# A nanobody on the helix and loops of a Streptomyces SRPBCC protein

F122 is the only aromatic residue in the patch of target surface considered here. It sits on a helix whose exposed face also offers P110, D112, Q113, V114, A117 and Q118. Beside the helix, strands contribute A84, M104 and L106, and loops bring G55, Q56, P78, G79, G80, L82 and P109. The surface is mostly greasy and finely contoured, with a few polar groups at its rim.

The target is an SRPBCC family protein from Streptomyces, and the binder is a nanobody of 115 residues. Structures and binding effects alike come from computer prediction, and nothing here has been measured. Both chains are numbered sequentially from their first residue, so binder positions do not follow antibody numbering schemes.

Target sequence: MWETTKTAETTAAPQAVWSRYEDPTTWPSWNPELVAVDRQGPFATGTTGTVTNEGQPAMPFTLVSVDEGKGFTMETQPGGGLIAQSICSLTPLDNGGTLISHTMRLDGPPADQVGAAQGPAFAASLDKGVKELAELATR

Starting binder sequence: QVQLQESGGGLVQAGGSLRLSCAASGSFSSYAVMTWYRQAPGKQREWVATMSSDGSAKYASSVEGRFTLSRDNAKNTVYLQMNSLKPEDTAVYYCNLIEWLSGYWGQGTQVTVSS

Folding the sequences together gives this model.
């Protein structure tokens, strides 16, 4: 198992950040490699869909957990028994803003090798994405 | 778009050797991870070995010491050298490339090890 977590604070209230998770058309603006999301249903536990990264075929996902206004987990299986989860959570701050936390977790047989090879790039992309979301949520 | 082509499978006697190739074409990042899997008839697909972009490799315990990965970056090709083959190694061998949480699969190449 391999994982990395990146956080950012925003002055935006948790509901403002949450509305961007709920709207799949916003996802490419805070996911550097993502070009499309096709969610086939409500933003709720059990909903499936596809995500498409630049230059790659669409990949199926499942929303394995959605806790309205608080966080969600999206799961994909890129292949070879690799299980990848994007875990997003929101914590209210005393000033009315939000602490945004994004975790990428890898499980399955190749997880350690994929994490060793791609982990620095994943961490950099995740850090850029969480900071962009923190900024965009104030608009 | 990435395309993968496996080659090098065939029939070999127990104790023999084969070298599989997985050639990748198309556009993908230098961080892409190439992985070998196998599937015997009636069984689930089993991980065999993974080559990371830095050239390091990991192996399933069932093949460690007998199988070796190598990479030719100029040809975008990963090789699986399979030595001391056993009848239990009989399977279709698949190449998989993992890039940015997306996976590509080849068509597979049959390896048959006779006793």
């Amino acid at each position: 198992m391999w994982e990395t977590t990146k956080t950012a604070e925003t002055t935006a209230a948790p509901q403002a950040v949450w509305s961007r998770y709920e709207d799949p058309t916003t996802w490419p603006s805070w996911n550097p490699e993502l070009v499309a999301v096709d969610r086939q249903g409500p933003f709720a536990t059990g909903t499936t869909g596809t995500v498409t990264n630049e230059g790659q075929p669409a990949m199926p996902f499942t929303l394995v957990s959605v806790d309205e206004g608080k966080g969600f987990t999206m799961e994909t299986q890129p292949g070879g028994g690799l299980i990848a989860q994007s875990i997003c959570s929101l914590t209210p701050l005393d000033n009315g803003g939000t602490l945004i936390s994004h975790t990428m977790r890898l499980d399955g047989p190749p997880a350690d090798q994929v994490g060793a090879a791609q982990g620095p790039a994943f961490a950099a992309s995740l850090d850029k994405g969480v900071k962009e979301l923190a900024e965009l949520a104030t608009r | 778009q990435v395309q993968l082509q496996e080659s090098g499978g065939g029939l070999v006697q127990a104790g023999g050797s084969l070298r599989l190739s997985c050639a990748a074409s198309g556009s993908f990042s230098s961080y892409a991870v190439m992985t070998w899997y196998r599937q015997a008839p009636g069984k689930q697909r089993e991980w065999v070995a993974t080559m990371s972009s830095d050239g390091s490799a990991k192996y399933a315990s069932s093949v460690e010491g007998r199988f070796t990965l190598s990479r030719d970056n100029a040809k975008n090709t990963v090789y699986l050298q399979m030595n001391s083959l056993k009848p239990e190694d009989t399977a279709v061998y698949y190449c998989n490339l993992i890039e940015w949480l997306s996976g590509y699969w080849g068509q597979g190449t049959q390896v048959t090890v006779s006793s």

Each round tries one or two substitutions on the best design so far, called the parent. The starting binder is the first parent. The model does not place it on the target with any confidence, so its contacts cannot yet be read.

## CDR3, positions 98 to 104

Round 1: what happens with I to V at position 98 and L to P at position 101? Both residues are greasy and sit in the binder's CDR3 loop. Valine is a slightly smaller relative of isoleucine, while proline stiffens the backbone.

Result: the pair is computed to be unfavorable and ranks lower than the parent, which stays in place. There is still no dependable pose, so contacts cannot explain the drop. Proline's rigidity may disturb the loop, but the two changes are not separated.

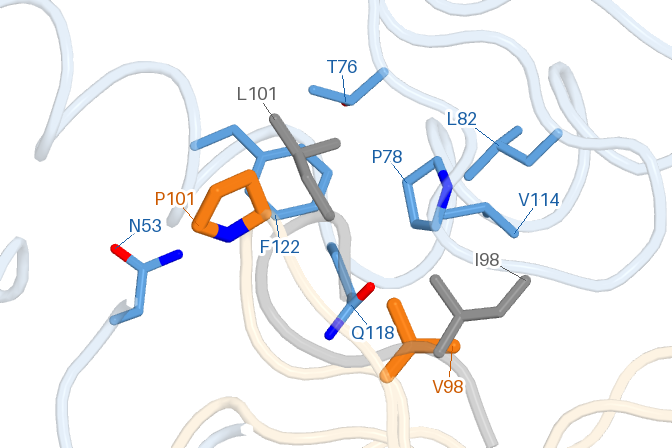
I98V and L101P in the binder, with the old side chains gray, the new ones orange, and target residues including P78, L82, V114 and F122 blue. The close-ups each come from a single predicted structure, whose polar contacts are dashed; the description keeps to bonds found in a majority of the models.

Round 2: can CDR3 take E to L at position 99 with Y to R at position 104? The first substitution swaps a negative charge for a greasy side chain, and the second swaps an aromatic ring for a positive charge. What the old residues touch is unknown.

Result: this combination also ranks lower, and the parent is kept. The new pose is no more trustworthy than the old, so the cause stays open, as does the share of each substitution.

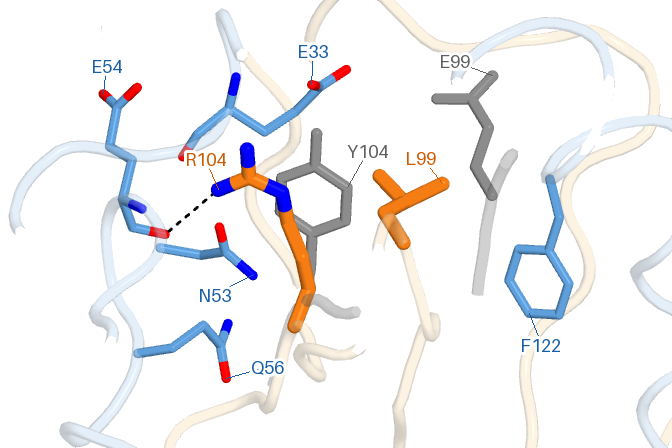
E99L and Y104R, with the old binder laid onto the new pose, near target residues E33, E54, Q56 and F122.

Round 3: what if position 99 keeps its charge but loses length, E to D? Aspartate is glutamate with one carbon fewer. Again, the parent offers no reliable contacts for this residue.

Result: the substitution ranks level with the parent and is not carried forward. The interface remains unresolved. Keeping the negative charge probably makes this a mild change.

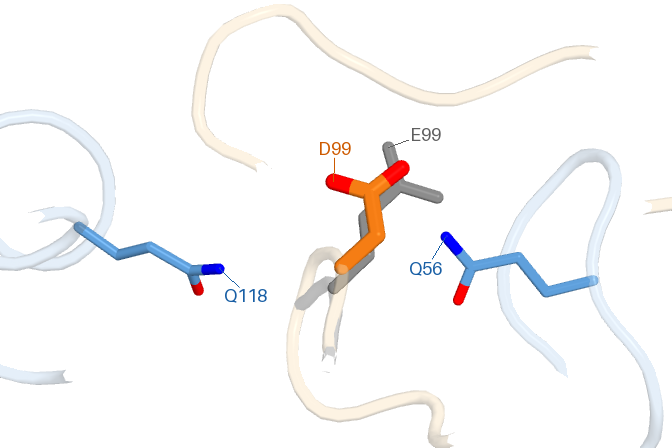
E99D in the binder, with target residues Q56 and Q118.

## CDR2 and CDR3, side by side

Round 4: does a longer polar side chain suit CDR2, with T to Q at position 50? Threonine is compact, and glutamine reaches further and flexes more. The parent's contacts here are still uncertain.

Result: glutamine ranks lower, and threonine stays. No confident contacts appear for it. Its extra length may be hard to accommodate, though that is only a guess from size.

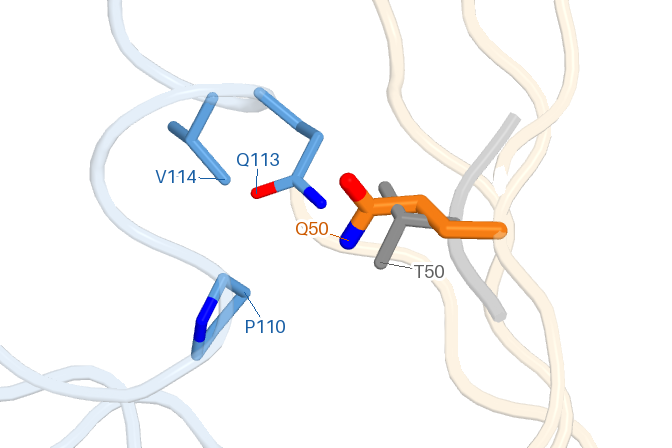
T50Q in the binder, with target residues P110, Q113 and V114.

Round 5: what do S to P at position 53, in CDR2, and S to R at position 102, in CDR3, do together? Two small polar residues give way to a rigid, greasy one and a long, positively charged one. Neither serine has a contact that can be trusted.

Result: the pair is computed to be strongly favorable, ranks far higher, and becomes the new parent. The interface can now be read: P53 rests against the target's A117, and R102 lies along Q56. Both gain surface to bury, which may help, but the round cannot say which substitution matters more.

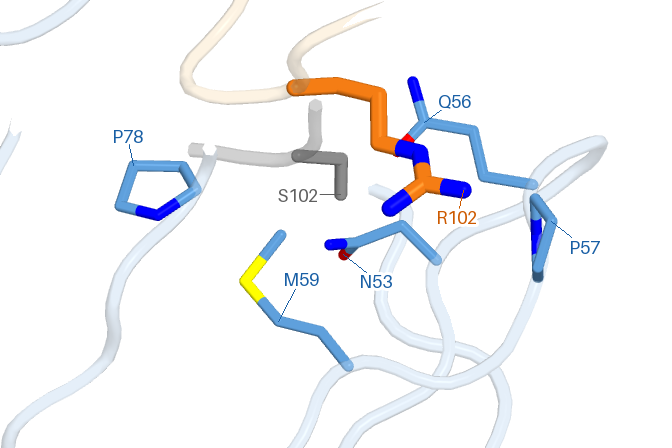
S102R in the binder, with target residues including N53, Q56 and P78.

Round 6: what follows from A to S at position 57 and I to Q at position 98? A57 only grazes the target's Q113. I98 is much more engaged, nestling among G80, L82, P110 and V114 while its backbone hydrogen-bonds to Q118.

Result: the pair ranks far lower, and the parent is unchanged. The confident pose disappears, taking any readable contacts with it. Polar glutamine is probably a poor replacement for isoleucine in such greasy company, although A57S was changed at the same time.

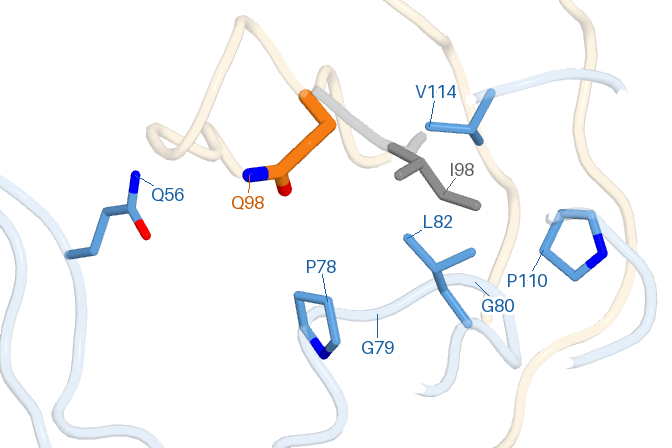
I98Q in the binder, with target residues including G80, L82, P110 and V114.

## CDR1, then the middle of CDR3

Round 7: is a large aromatic needed at position 31, or will Y to T do? Y31 is in CDR1, and its one listed contact is a hydrogen bond from its backbone to the target's Q118.

Result: threonine is computed to be favorable. It ranks higher and joins the parent. The backbone bond to Q118 survives, the new side chain settles on A117, and the binder's W105 gains contact with G80. A smaller side chain likely sits more easily beside a small alanine.

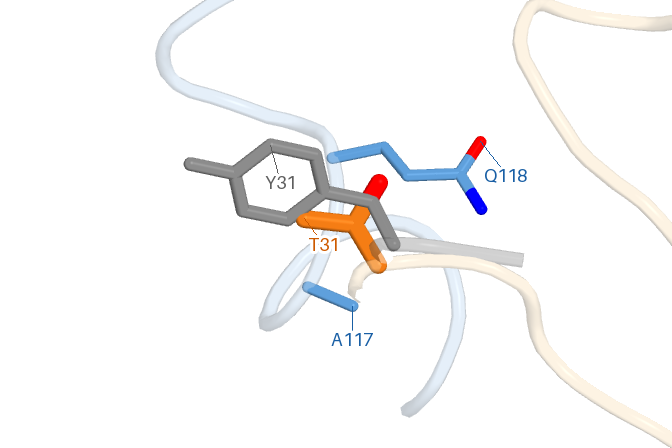
Y31T in the binder, with target residues A117 and Q118.

Round 8: how much does one carbon matter at position 101, L to V? L101 reaches three greasy target residues: P78, M104 and F122.

Result: valine ranks lower, so leucine remains. V101 still meets P78 and F122 but no longer M104. Y104 of the binder picks up a hydrogen bond to Q56, which evidently does not make up the difference. The shorter side chain probably fills this greasy spot less well.

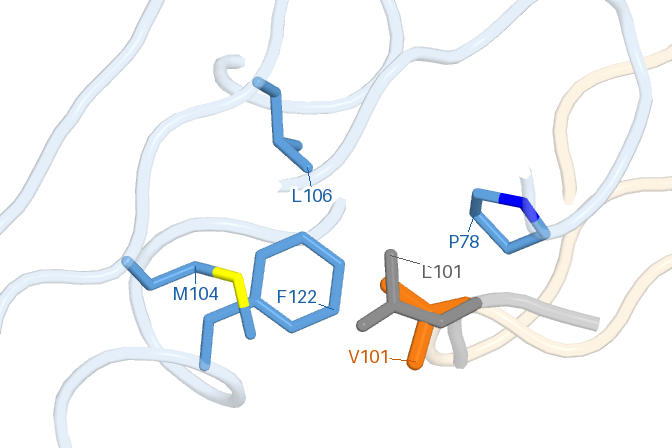
L101V in the binder, with target residues P78, M104, L106 and F122.

Round 9: what does a side chain add where there was none, with G to L at position 103? G103 contributes only its backbone, hydrogen-bonded to the backbone of the target's P78.

Result: leucine is computed to be strongly favorable, ranks far higher, and is carried forward. L103 covers P78 and G79, in place of the backbone bond. Elsewhere, Y37 loses a hydrogen bond to the backbone of G81, and I98 loses its contact with G80. The gain in greasy surface likely outweighs these losses.

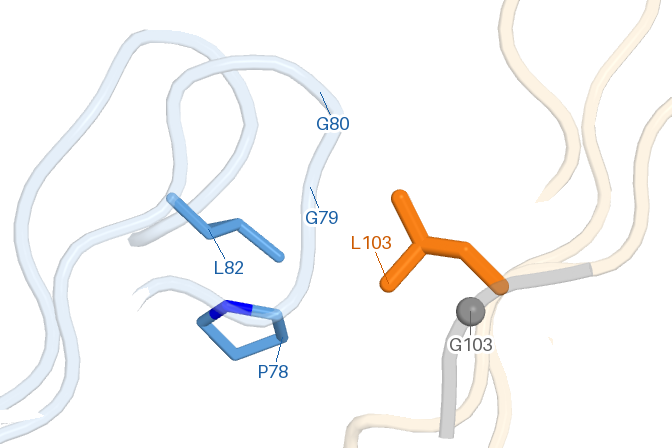
G103L in the binder, with target residues P78, G79, G80 and L82.

## All three loops across the patch

Round 10: can the binder take slightly larger side chains at two places, V to L at position 33 and S to T at position 52? V33, in CDR1, lies against the target's V114. S52, in CDR2, hydrogen-bonds to Q113.

Result: the combination ranks far lower, and the parent stands. L33 still meets V114, while T52 touches P110 and Q113 without the hydrogen bond. Losing that bond may be part of the cost, but the two substitutions cannot be told apart.

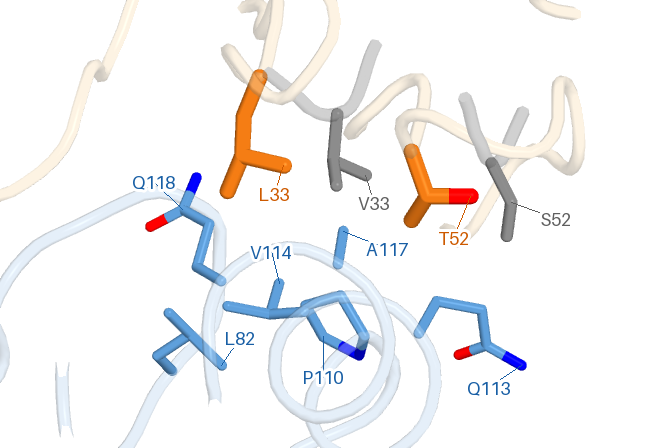
V33L and S52T in the binder, with target residues including P110, Q113, V114 and A117.

Round 11: what if a positive charge arrives at one position as it leaves another, with S to R at position 56 and R to N at position 102? S56 has only a marginal contact with Q113. R102 now forms a salt bridge with the target's E33 and also lies on Q56.

Result: the pair ranks about even with the parent, which is retained. R56 touches Q113 as lightly as serine did, and N102 keeps Q56 but not the salt bridge. The contacts do not show why losing that bridge costs so little here. One change could be masking the other.

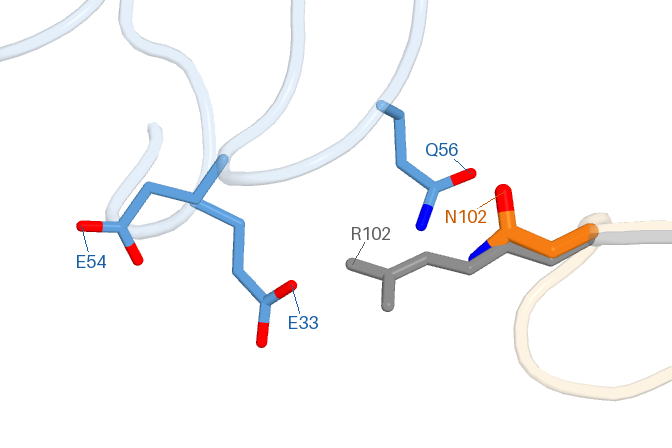
R102N in the binder, with target residues E33, E54 and Q56.

Round 12: what happens when E to D at position 99 is joined by W to R at position 100? E99 merely brushes Q118. W100 covers A121, F122 and S125, and its backbone hydrogen-bonds to Q118.

Result: the pair is computed to be favorable, ranks higher, and becomes the parent. R100 keeps the backbone bond but gives up the tryptophan's other contacts, D99 touches Q118 no more than before, and R102 gains a hydrogen bond to the backbone of the target's G55. Contacts alone do not account for the gain. E99D was neutral alone on the starting binder, which hints at position 100 without proving it.

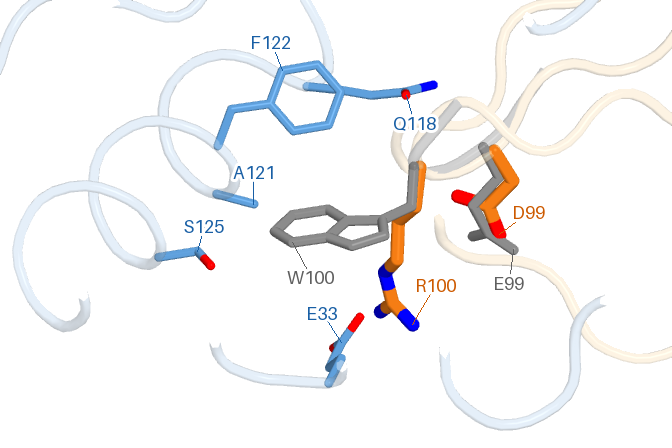
E99D and W100R in the binder, with target residues including Q118, A121, F122 and S125.

Round 13: is the branching of a greasy side chain important, with I to L at position 98, while R becomes N at position 102? I98 meets L82, P110 and V114, and its backbone bonds to Q118. R102 lies on Q56 and hydrogen-bonds to the backbone of G55.

Result: this pair ranks far lower and is dropped. L98 holds on to L82, V114 and the backbone bond but loses P110. N102 stays with Q56, now with a hydrogen bond, and gives up G55, while L101 loses L106. Leucine has the same number of atoms as isoleucine in a different shape, which may fit less well, but the asparagine could contribute too.

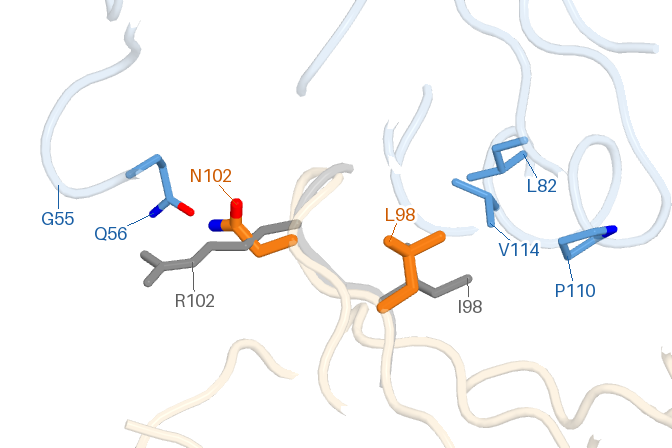
I98L and R102N in the binder, with target residues including Q56, L82, P110 and V114.

Round 14: would a large aromatic do better at position 98, I to Y? The parent's I98 has the same contacts as in the previous round: L82, P110, V114 and the backbone bond to Q118.

Result: tyrosine is computed to be strongly unfavorable. It ranks far lower, and isoleucine stays. Y98 retains every one of those contacts and adds side-chain hydrogen bonds to the backbones of G79 and G80, while R102 loses its bond to G55. More contacts do not mean a better ranking here. The tyrosine is probably too bulky for this spot.

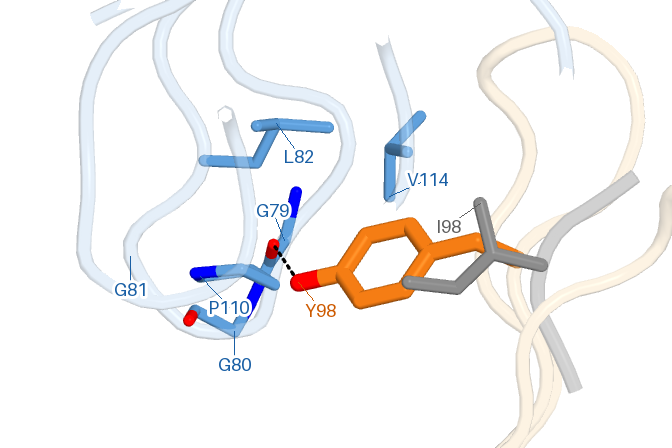
I98Y in the binder, with target residues including G79, G80, L82, P110 and V114.

Round 15: how do V to T at position 33 and R to A at position 100 fare together? V33 rests on V114, and R100's listed contact is its backbone hydrogen bond to Q118.

Result: the pair ranks far lower, and the parent remains. T33 has only faint contact with Q113, V114, A117 and Q118, and A100 keeps the backbone bond. R102 trades its bond to G55 for a salt bridge with E33. Threonine is close to valine in size but more polar, so it may suit V114 less well. The loss of arginine cannot be ruled out as a cause.

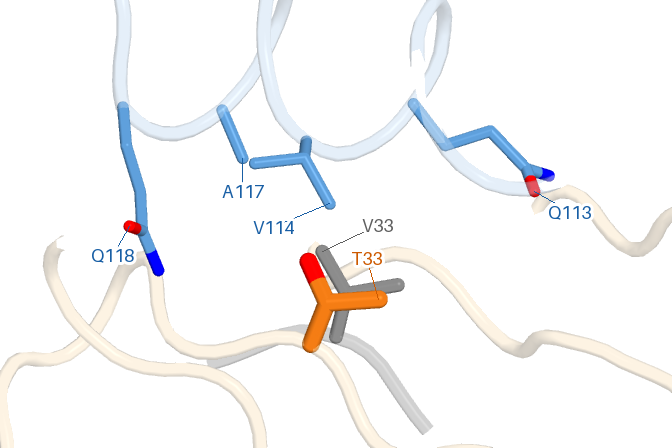
V33T in the binder, with target residues Q113, V114, A117 and Q118.

## The complete interface

The overall best is the parent set in round 12. It carries Y31T, S53P, E99D, W100R, S102R and G103L, and it is predicted to rank far higher than the starting binder, with a confidently modelled interface.

Final binder sequence: QVQLQESGGGLVQAGGSLRLSCAASGSFSSTAVMTWYRQAPGKQREWVATMSPDGSAKYASSVEGRFTLSRDNAKNTVYLQMNSLKPEDTAVYYCNLIDRLRLYWGQGTQVTVSS

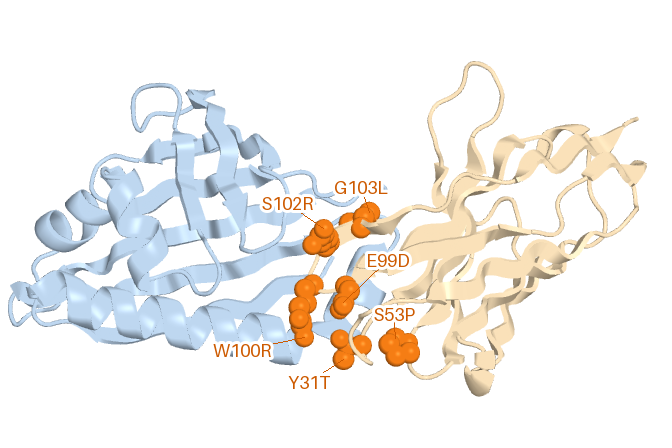
The whole final complex, target pale blue and binder pale orange, with side chains that differ from the start shown as orange spheres.

## What this target wants from a binder

The predictions favor a greasy CDR3 core. Position 98 wants isoleucine: tyrosine alone ranks far lower, and valine, glutamine and leucine all fall in pairs. Position 101 wants leucine, which reaches M104, L106 and F122. Valine alone is worse there, and proline fails in a pair. Position 103 wants a sizeable greasy side chain over P78 and G79, the clearest single gain.

Along the helix, the predictions favor compact side chains. Threonine at position 31 suits A117 better than tyrosine, and threonine at position 50, beside Q113, beats glutamine. Valine at position 33 and serine at position 52 look worth keeping, though their alternatives were tried only in pairs. Proline at position 53 meets A117, but it arrived together with R102.

At the rim, advice is less certain. Arginine at position 102 can reach Q56, the backbone of G55 or E33, yet asparagine ranks level in one pair and far lower in another. Arginine at position 100 came in with D99 and was never tested alone. At position 99, aspartate is as good as glutamate by itself.

What to avoid, then, is polarity or extra bulk at position 98, a shortened side chain at position 101, and the assumption that an added hydrogen bond must improve the predicted ranking.